Sequence changes in a minibinder against a Hyphomicrobiales response regulator

The target is a response regulator from Hyphomicrobiales, possibly a single domain of it.

Target sequence: MPDPTPPHRPAILIVEDEPLLLMDAVDIVLDAGFKAYEATSAAQAIAILERADDIVLVFTDVQLAGGVDGLKLARMVRDRWPPIKLLVSSGRAVVREEDLPPAALFLPKPYRAGDVHRLLDRLLEIAR

Starting binder sequence: MAEFSEEDLKLFRILDLLIEALAGGESSSEEYEELYAVYERNEDRIIAAYREYRRERRRARRR

A model of the two together, with the target as the first chain:
Amino acid sequence: MPDPTPPHRPAILIVEDEPLLLMDAVDIVLDAGFKAYEATSAAQAIAILERADDIVLVFTDVQLAGGVDGLKLARMVRDRWPPIKLLVSSGRAVVREEDLPPAALFLPKPYRAGDVHRLLDRLLEIAR
Amino acid sequence: MAEFSEEDLKLFRILDLLIEALAGGESSSEEYEELYAVYERNEDRIIAAYREYRRERRRARRR
Repeated sequence: MPDPTPPHRPAILIVEDEPLLLMDAVDIVLDAGFKAYEATSAAQAIAILERADDIVLVFTDVQLAGGVDGLKLARMVRDRWPPIKLLVSSGRAVVREEDLPPAALFLPKPYRAGDVHRLLDRLLEIAR
Repeated sequence: MAEFSEEDLKLFRILDLLIEALAGGESSSEEYEELYAVYERNEDRIIAAYREYRRERRRARRR
């Protein structure tokens, strides 16, 4: 769909401080049919969450520039916006299941667009 | 309609490889370090052009 116009298209907030990975993740989300918001820090992500009301999922890397890691962000999202689903990605940090919020899924690197799409389908379809 | 120079197309192939390395967590090859240096020299211009290139590639594949 090169021109998606549904009146209530759900959005995904992507939080990634590496510009190339952010661009890639945005493309993956758009290909799945979602609107995409972009953030390069936890602070920027929170500002977007406070203003937008169409976000259904936060897709964040574990490690973010500026001292706030993605796990801290995920816990804050669970606490302040509980219906929002959480997808947390990591390449080098070992993420234990107990460190994730209850609604979160973990996407270990390496991953492909198909991996992301399957997890999005699972998180959003299972929620309804 | 964007047309891309042959030089830019070579850089875009390099960026495709860099994204695969970053997404895959593999980052220690000499090739990766060389690719990243090319990216850093051209970050603002190449990022804007590459975003457009990827958008066009997406439209060419699916609707």

All structures and binding effects here are computed predictions, not laboratory measurements.

Variant 1. The binder receives L22E and R58K. L22, in its first helix, rests against target E18, L20 and L21, while R58, in its third, pairs with target D31 and lies along D27. Predicted binding is weaker, and no reliable binding mode emerges. Glutamate probably puts an unwelcome negative charge beside target E18, though neither mutation is tested alone.

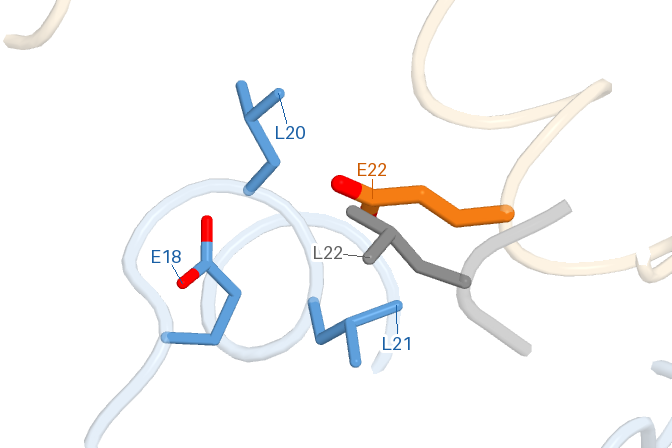
L22E near target E18, L20 and L21, with the old side chain gray, the new one orange and target residues blue. The close-ups each come from a single predicted structure, whose polar contacts are dashed; a bond that most other predictions lack is treated as absent in the text.

Variant 2. Y50D, R61Q and R63S alter the binder's C-terminal region. Y50 covers target M23, R61 grazes target D31, and R63 has no lasting partner. The variant ranks lower than the parent sequence, with its placement uncertain. Aspartate would be a poor substitute for an aromatic ring against methionine, especially on an acidic surface.

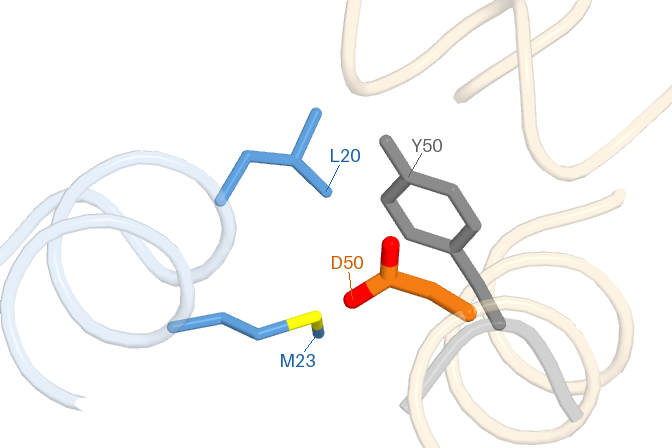
Y50D overlaid on the parent's pose, with target L20 and M23.

Variant 3. L18Y enlarges a first-helix residue touching target L20, and R54E reverses a charge that pairs with target D24 and D27 beside M23. Together they are expected to hurt binding. The complex cannot be modelled with confidence, plausibly because glutamate repels the aspartates that arginine attracted.

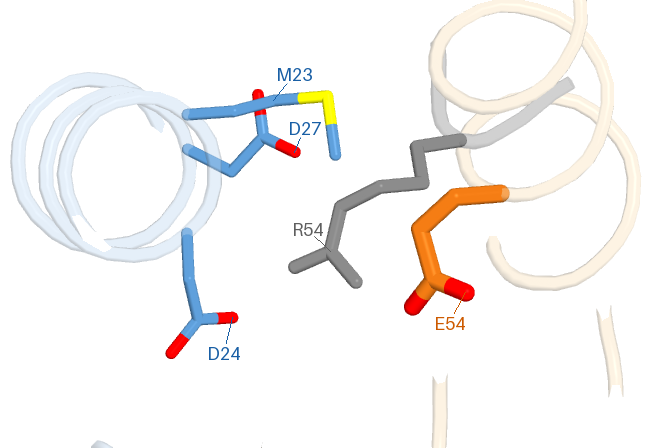
R54E with target M23, D24 and D27.

Variant 4. R54N changes the same arginine, alongside E20G at a first-helix position with no stable target contact. Predicted affinity is lower, again without a dependable pose. Asparagine cannot form the salt bridges to target D24 and D27, and glycine may also loosen the helix.

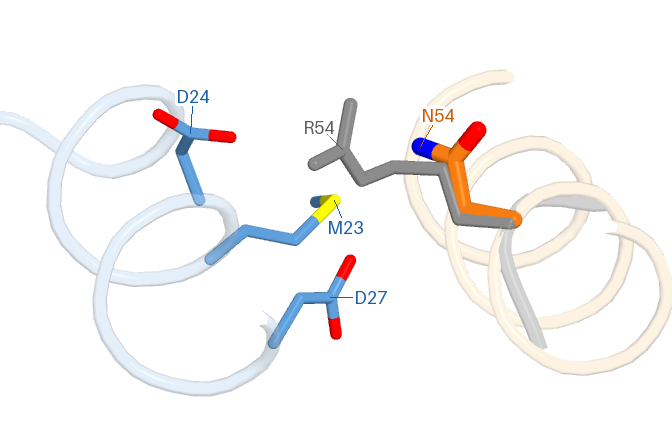
R54N overlaid on the parent's pose, with target M23, D24 and D27.

Variant 5. A23L and G24A enlarge neighbors in the binder's first helix. A23 just reaches target L21, K109, P110 and Y111, and G24 brushes P110. This pair ranks higher and enters the parent sequence. L23 now nestles against target L21 and Y111, while A24 holds no contact. Leucine likely fills hydrophobic space that alanine left open, and replacing glycine may steady the helix.

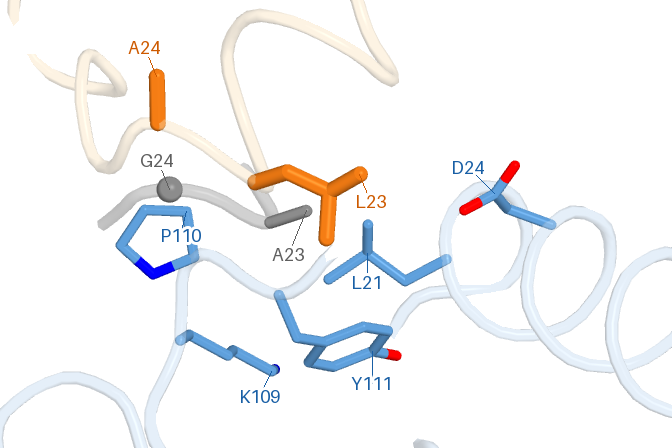
A23L and G24A with target L21, D24, K109, P110 and Y111.

Variant 6. I19Y, L22M and R58Y change three interface residues. Binder I19 sits on target L20 and D24, L22 on target E18, L20 and L21, and R58 on target D27 and D31. The combination is predicted to be severely damaging and yields no trustworthy pose. Crowding at position 19 or the lost positive charge at 58 could be responsible.

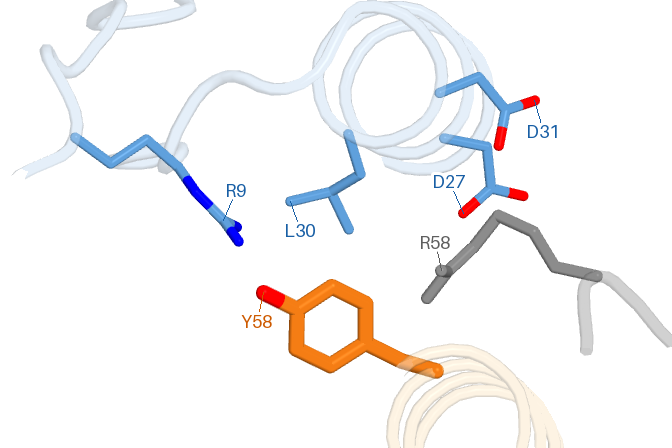
R58Y overlaid on the parent's pose, with target R9, D27, L30 and D31.

Variant 7. Y36R replaces a second-helix residue that skims target E18, and R58K swaps the arginine lying over target D27 and D31. The mutations are predicted to be tolerated, with no clear gain, and are not kept. R36 forms a salt bridge with target E18, and K58 with target D31. Lysine's acceptability here suggests that L22E was the main problem in variant 1.

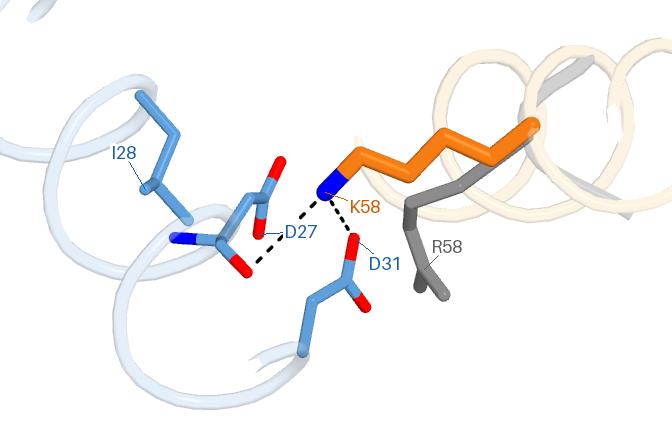
R58K with target D27, I28 and D31, the old binder overlaid on the new pose.

Variant 8. L15V shortens a first-helix residue in light contact with target L20, and I47R replaces a third-helix residue resting on target M23. Predicted binding is stronger, so both are carried forward. V15 grazes target L20 and M23, R47 has no settled partner, and binder R51 moves from target M23 to L30. These contacts do not explain the gain, although extra positive charge may suit the acidic surface.

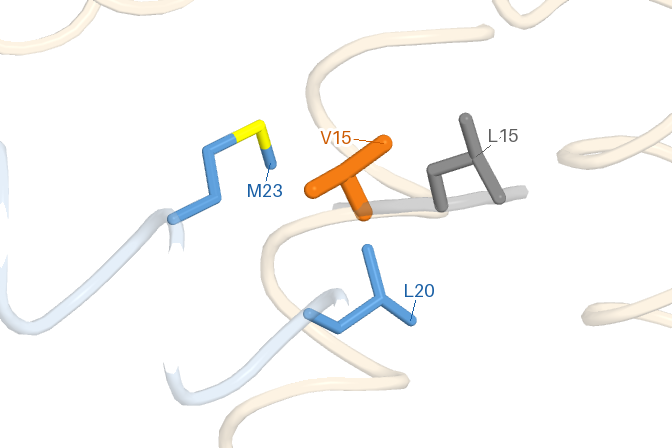
L15V with target L20 and M23.

Variant 9. L22K, Y32F and N42D are combined. Only L22 touches the target, at E18, L20 and L21; Y32 is in the binder's second helix and N42 in the following loop. Predicted affinity is much higher, and this becomes the parent sequence. K22 keeps all three contacts and adds a salt bridge to target E18. Binder R47 settles onto target P19 and L20, and R51 returns from target L30 to M23, while Y36 leaves target L20 and R54 loses its bridge to target D24. Lysine seems well matched, with a hydrocarbon stem for the leucines and a charged tip for the glutamate, but the other mutations may contribute.

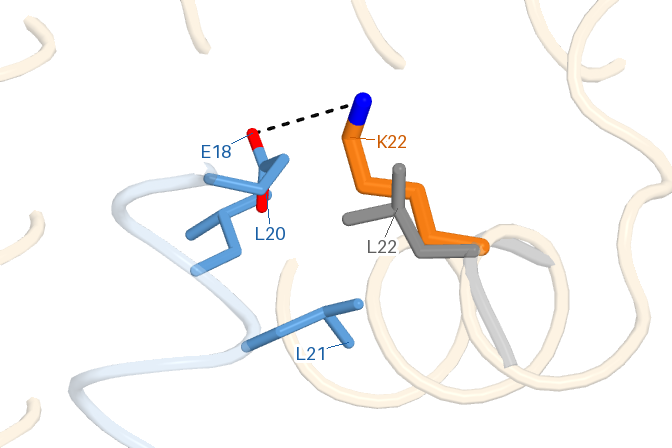
L22K with target E18, L20 and L21.

Variant 10. Y50I replaces the ring on target M23, and R58H replaces an arginine that now pairs with target D27 and touches L30 and D31. The variant ranks far lower. I50 still meets M23, and H58 touches D27 and D31, but a hydrogen bond to D27 replaces the salt bridge and the L30 contact disappears. Shorter, mostly neutral histidine probably suits this patch poorly, and isoleucine may cover methionine less well.

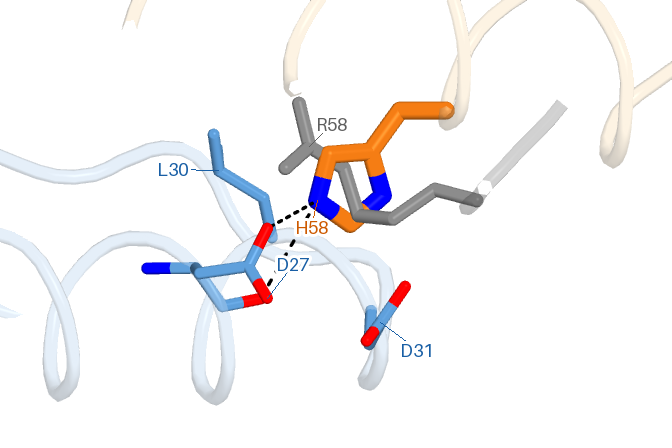
R58H with target D27, L30 and D31.

Variant 11. L18S and R61K alter the binder's contact with target L20 and its salt bridge to target D31, respectively. Predicted binding is far weaker. S18 hardly reaches L20, K61 loses its partner, and the binder shifts. Its K22 leaves target L20, and R47 exchanges target P19 and L20 for a bridge to E38. New contacts from binder Y39 to target M23 and R51 to target L30 apparently cannot make up for the uncovered leucine and lost bridge.

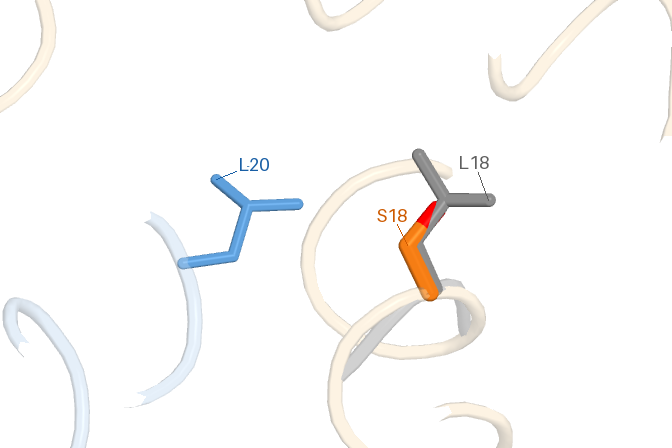
L18S with target L20.

Variant 12. S27T changes a binder loop residue with no persistent contact, and R62H changes a third-helix residue that hydrogen-bonds to the backbone of target L30. The pair is predicted to be advantageous and joins the parent sequence. H62 hydrogen-bonds to target D31, while T27 remains unengaged. The new bond may secure the helix end, though its effect is not isolated.

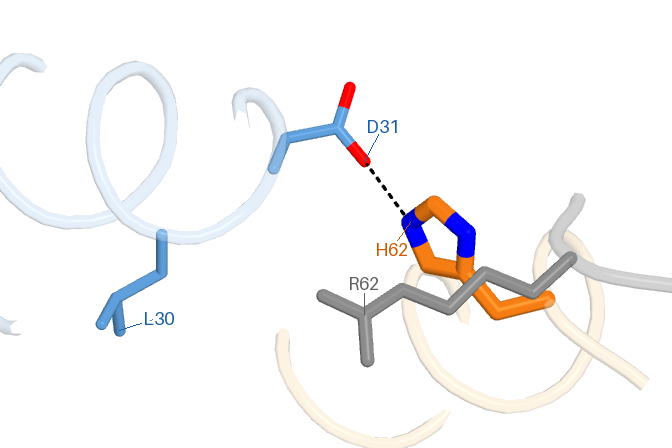
R62H with target L30 and D31.

Variant 13. S28D, L35K and D44P fall in the binder's first connecting loop, second helix and third helix, none in steady contact with the target. Predicted affinity is lower. The new residues make no contacts either, but binder R47 lets go of target P19 and L20. Proline or the loss of a leucine may disturb the helices that position it.

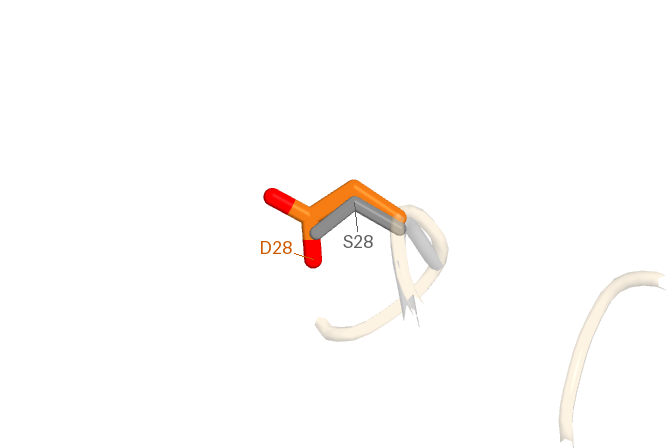
S28D, with no target residue close enough to draw.

Variant 14. A48P and R59A replace third-helix residues that do not engage the target. They are expected to hurt binding. Neither gains a partner, and binder R47 loses target L20. Proline interrupts backbone hydrogen bonding in a helix, so it could displace the neighboring arginine.

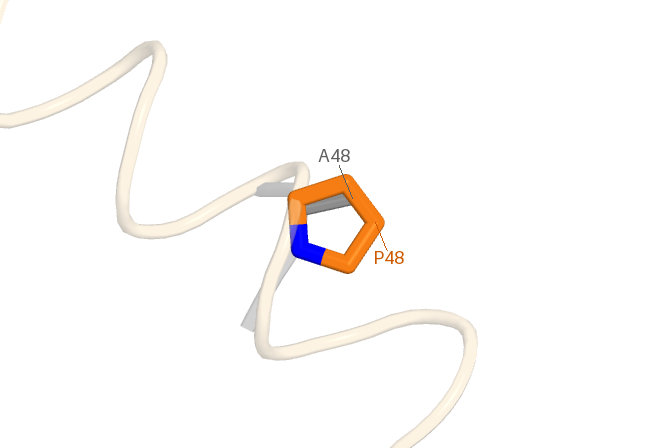
A48P, with no target residue within drawing range.

Variant 15. K10E, S28D and E56N change noncontacting positions in the binder's first helix, first connecting loop and third helix. Predicted binding is essentially unchanged, and the parent stays. All three remain disengaged, which suggests that S28D was not the chief liability in variant 13.

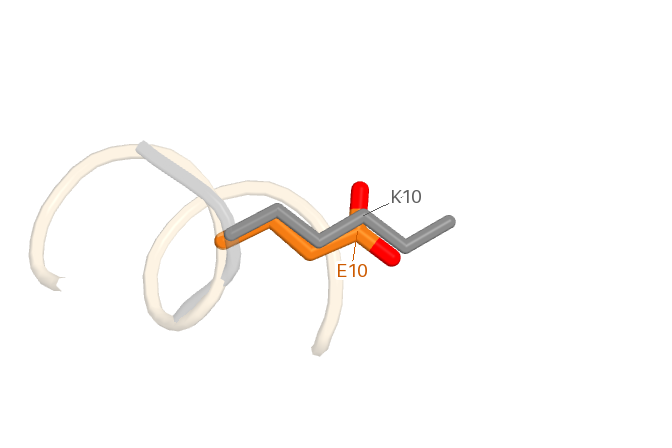
K10E, with no target residue near enough to show.

Variant 16. M1L alters the binder's N-terminus and E52A its third helix, both without regular target contact. The variant ranks level with the parent and is set aside. Neither replacement reaches the target, consistent with the lack of a predicted effect.

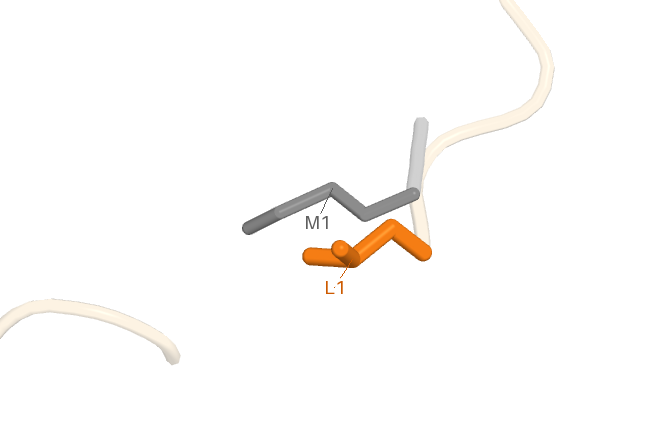
M1L, with no target residue close enough to draw.

Variant 17. E20A and Y36F affect the binder's first and second helices, where neither residue currently holds a target contact. Both are predicted to be tolerated but are not retained. They add no contacts. Binder E20 appears dispensable, so variant 4 more likely suffered from R54N or from glycine itself.

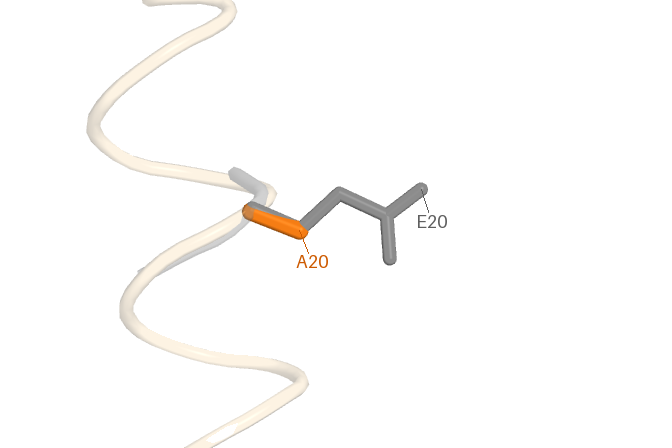
E20A, with no target residue within drawing range.

Variant 18. L18F enlarges the leucine against target L20, and R54S shortens the arginine paired with target D27. Predicted affinity is much lower. F18 touches target E18 and L20, but S54 barely reaches D27, and the binder moves. Its L35 and Y36 pick up target L20 and E18, respectively, while I19 and K22 lose target L20 and R47 loses target P19. The bulky ring may push the binder aside just as a charged anchor is removed.

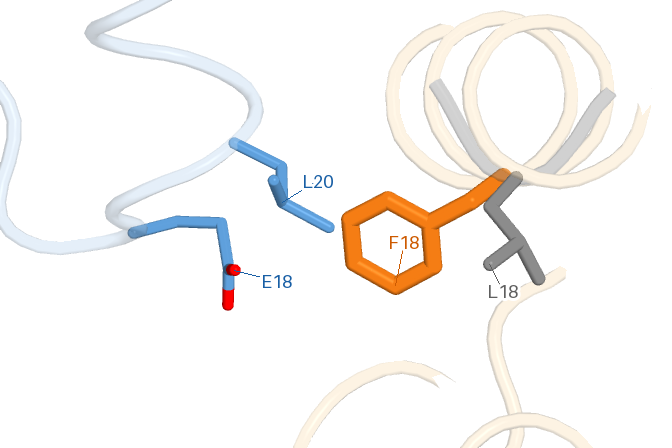
L18F with target E18 and L20.

Variant 19. K22Y replaces the lysine spanning target E18, L20 and L21, and R54K replaces the arginine paired with target D27. Predicted binding is about the same, so the parent sequence stands. Y22 preserves the packing and hydrogen-bonds to E18, while K54 touches D27 without a salt bridge. Position 22 thus seems to accept another large side chain that can donate a hydrogen bond, and lysine at 54 retains the positive charge.

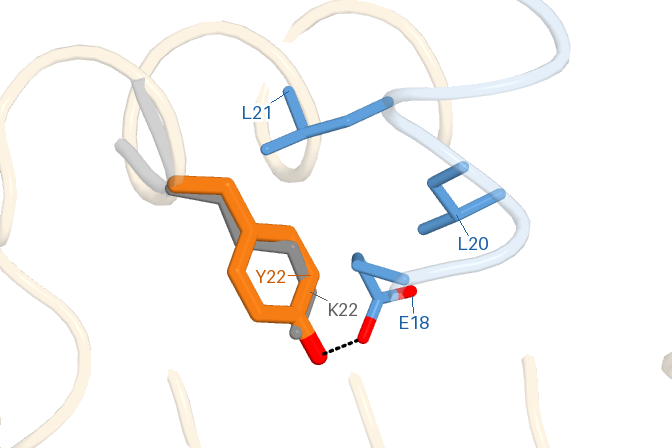
K22Y with target E18, L20 and L21.

The best design is variant 12, carrying L15V, L22K, A23L, G24A, S27T, Y32F, N42D, I47R and R62H. It ranks far higher than the starting binder, and its interface is predicted with confidence.

Final binder sequence: MAEFSEEDLKLFRIVDLLIEAKLAGETSSEEFEELYAVYERDEDRIRAAYREYRRERRRARHR

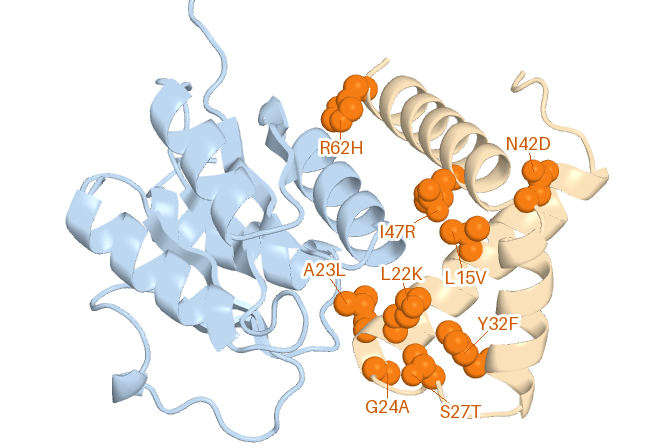
The final complex, with the target pale blue, the binder pale orange and side chains that differ from the start as orange spheres.

The predictions favor a binder that covers the target's hydrophobic patch and offers positive charge to the acids around it. Binder L18, I19 and Y39 enclose target L20, with leucine preferred among the residues tried at 18. L23 supplies hydrophobic bulk against target L21, K109, P110 and Y111. Position 22 favors a side chain that both packs on target L20 and L21 and bonds to E18, as lysine and tyrosine do. Target M23 is covered by binder Y50 and the long side chains of R47 and R51, with R47 also reaching target P19 and L20, and R51 pairing with target E38.

Along the third helix, the predictions favor basic residues: R54 and R58 pair with target D27, and R61 with target D31, to which H62 adds a hydrogen bond. Lysine appears acceptable at 54 or 58. Although these mutations were all tested in combination, the results argue against acidic residues at binder positions 22, 50 and 54, loss of positive charge at 54 or 58, small polar or aromatic residues at 18, and proline in the third helix.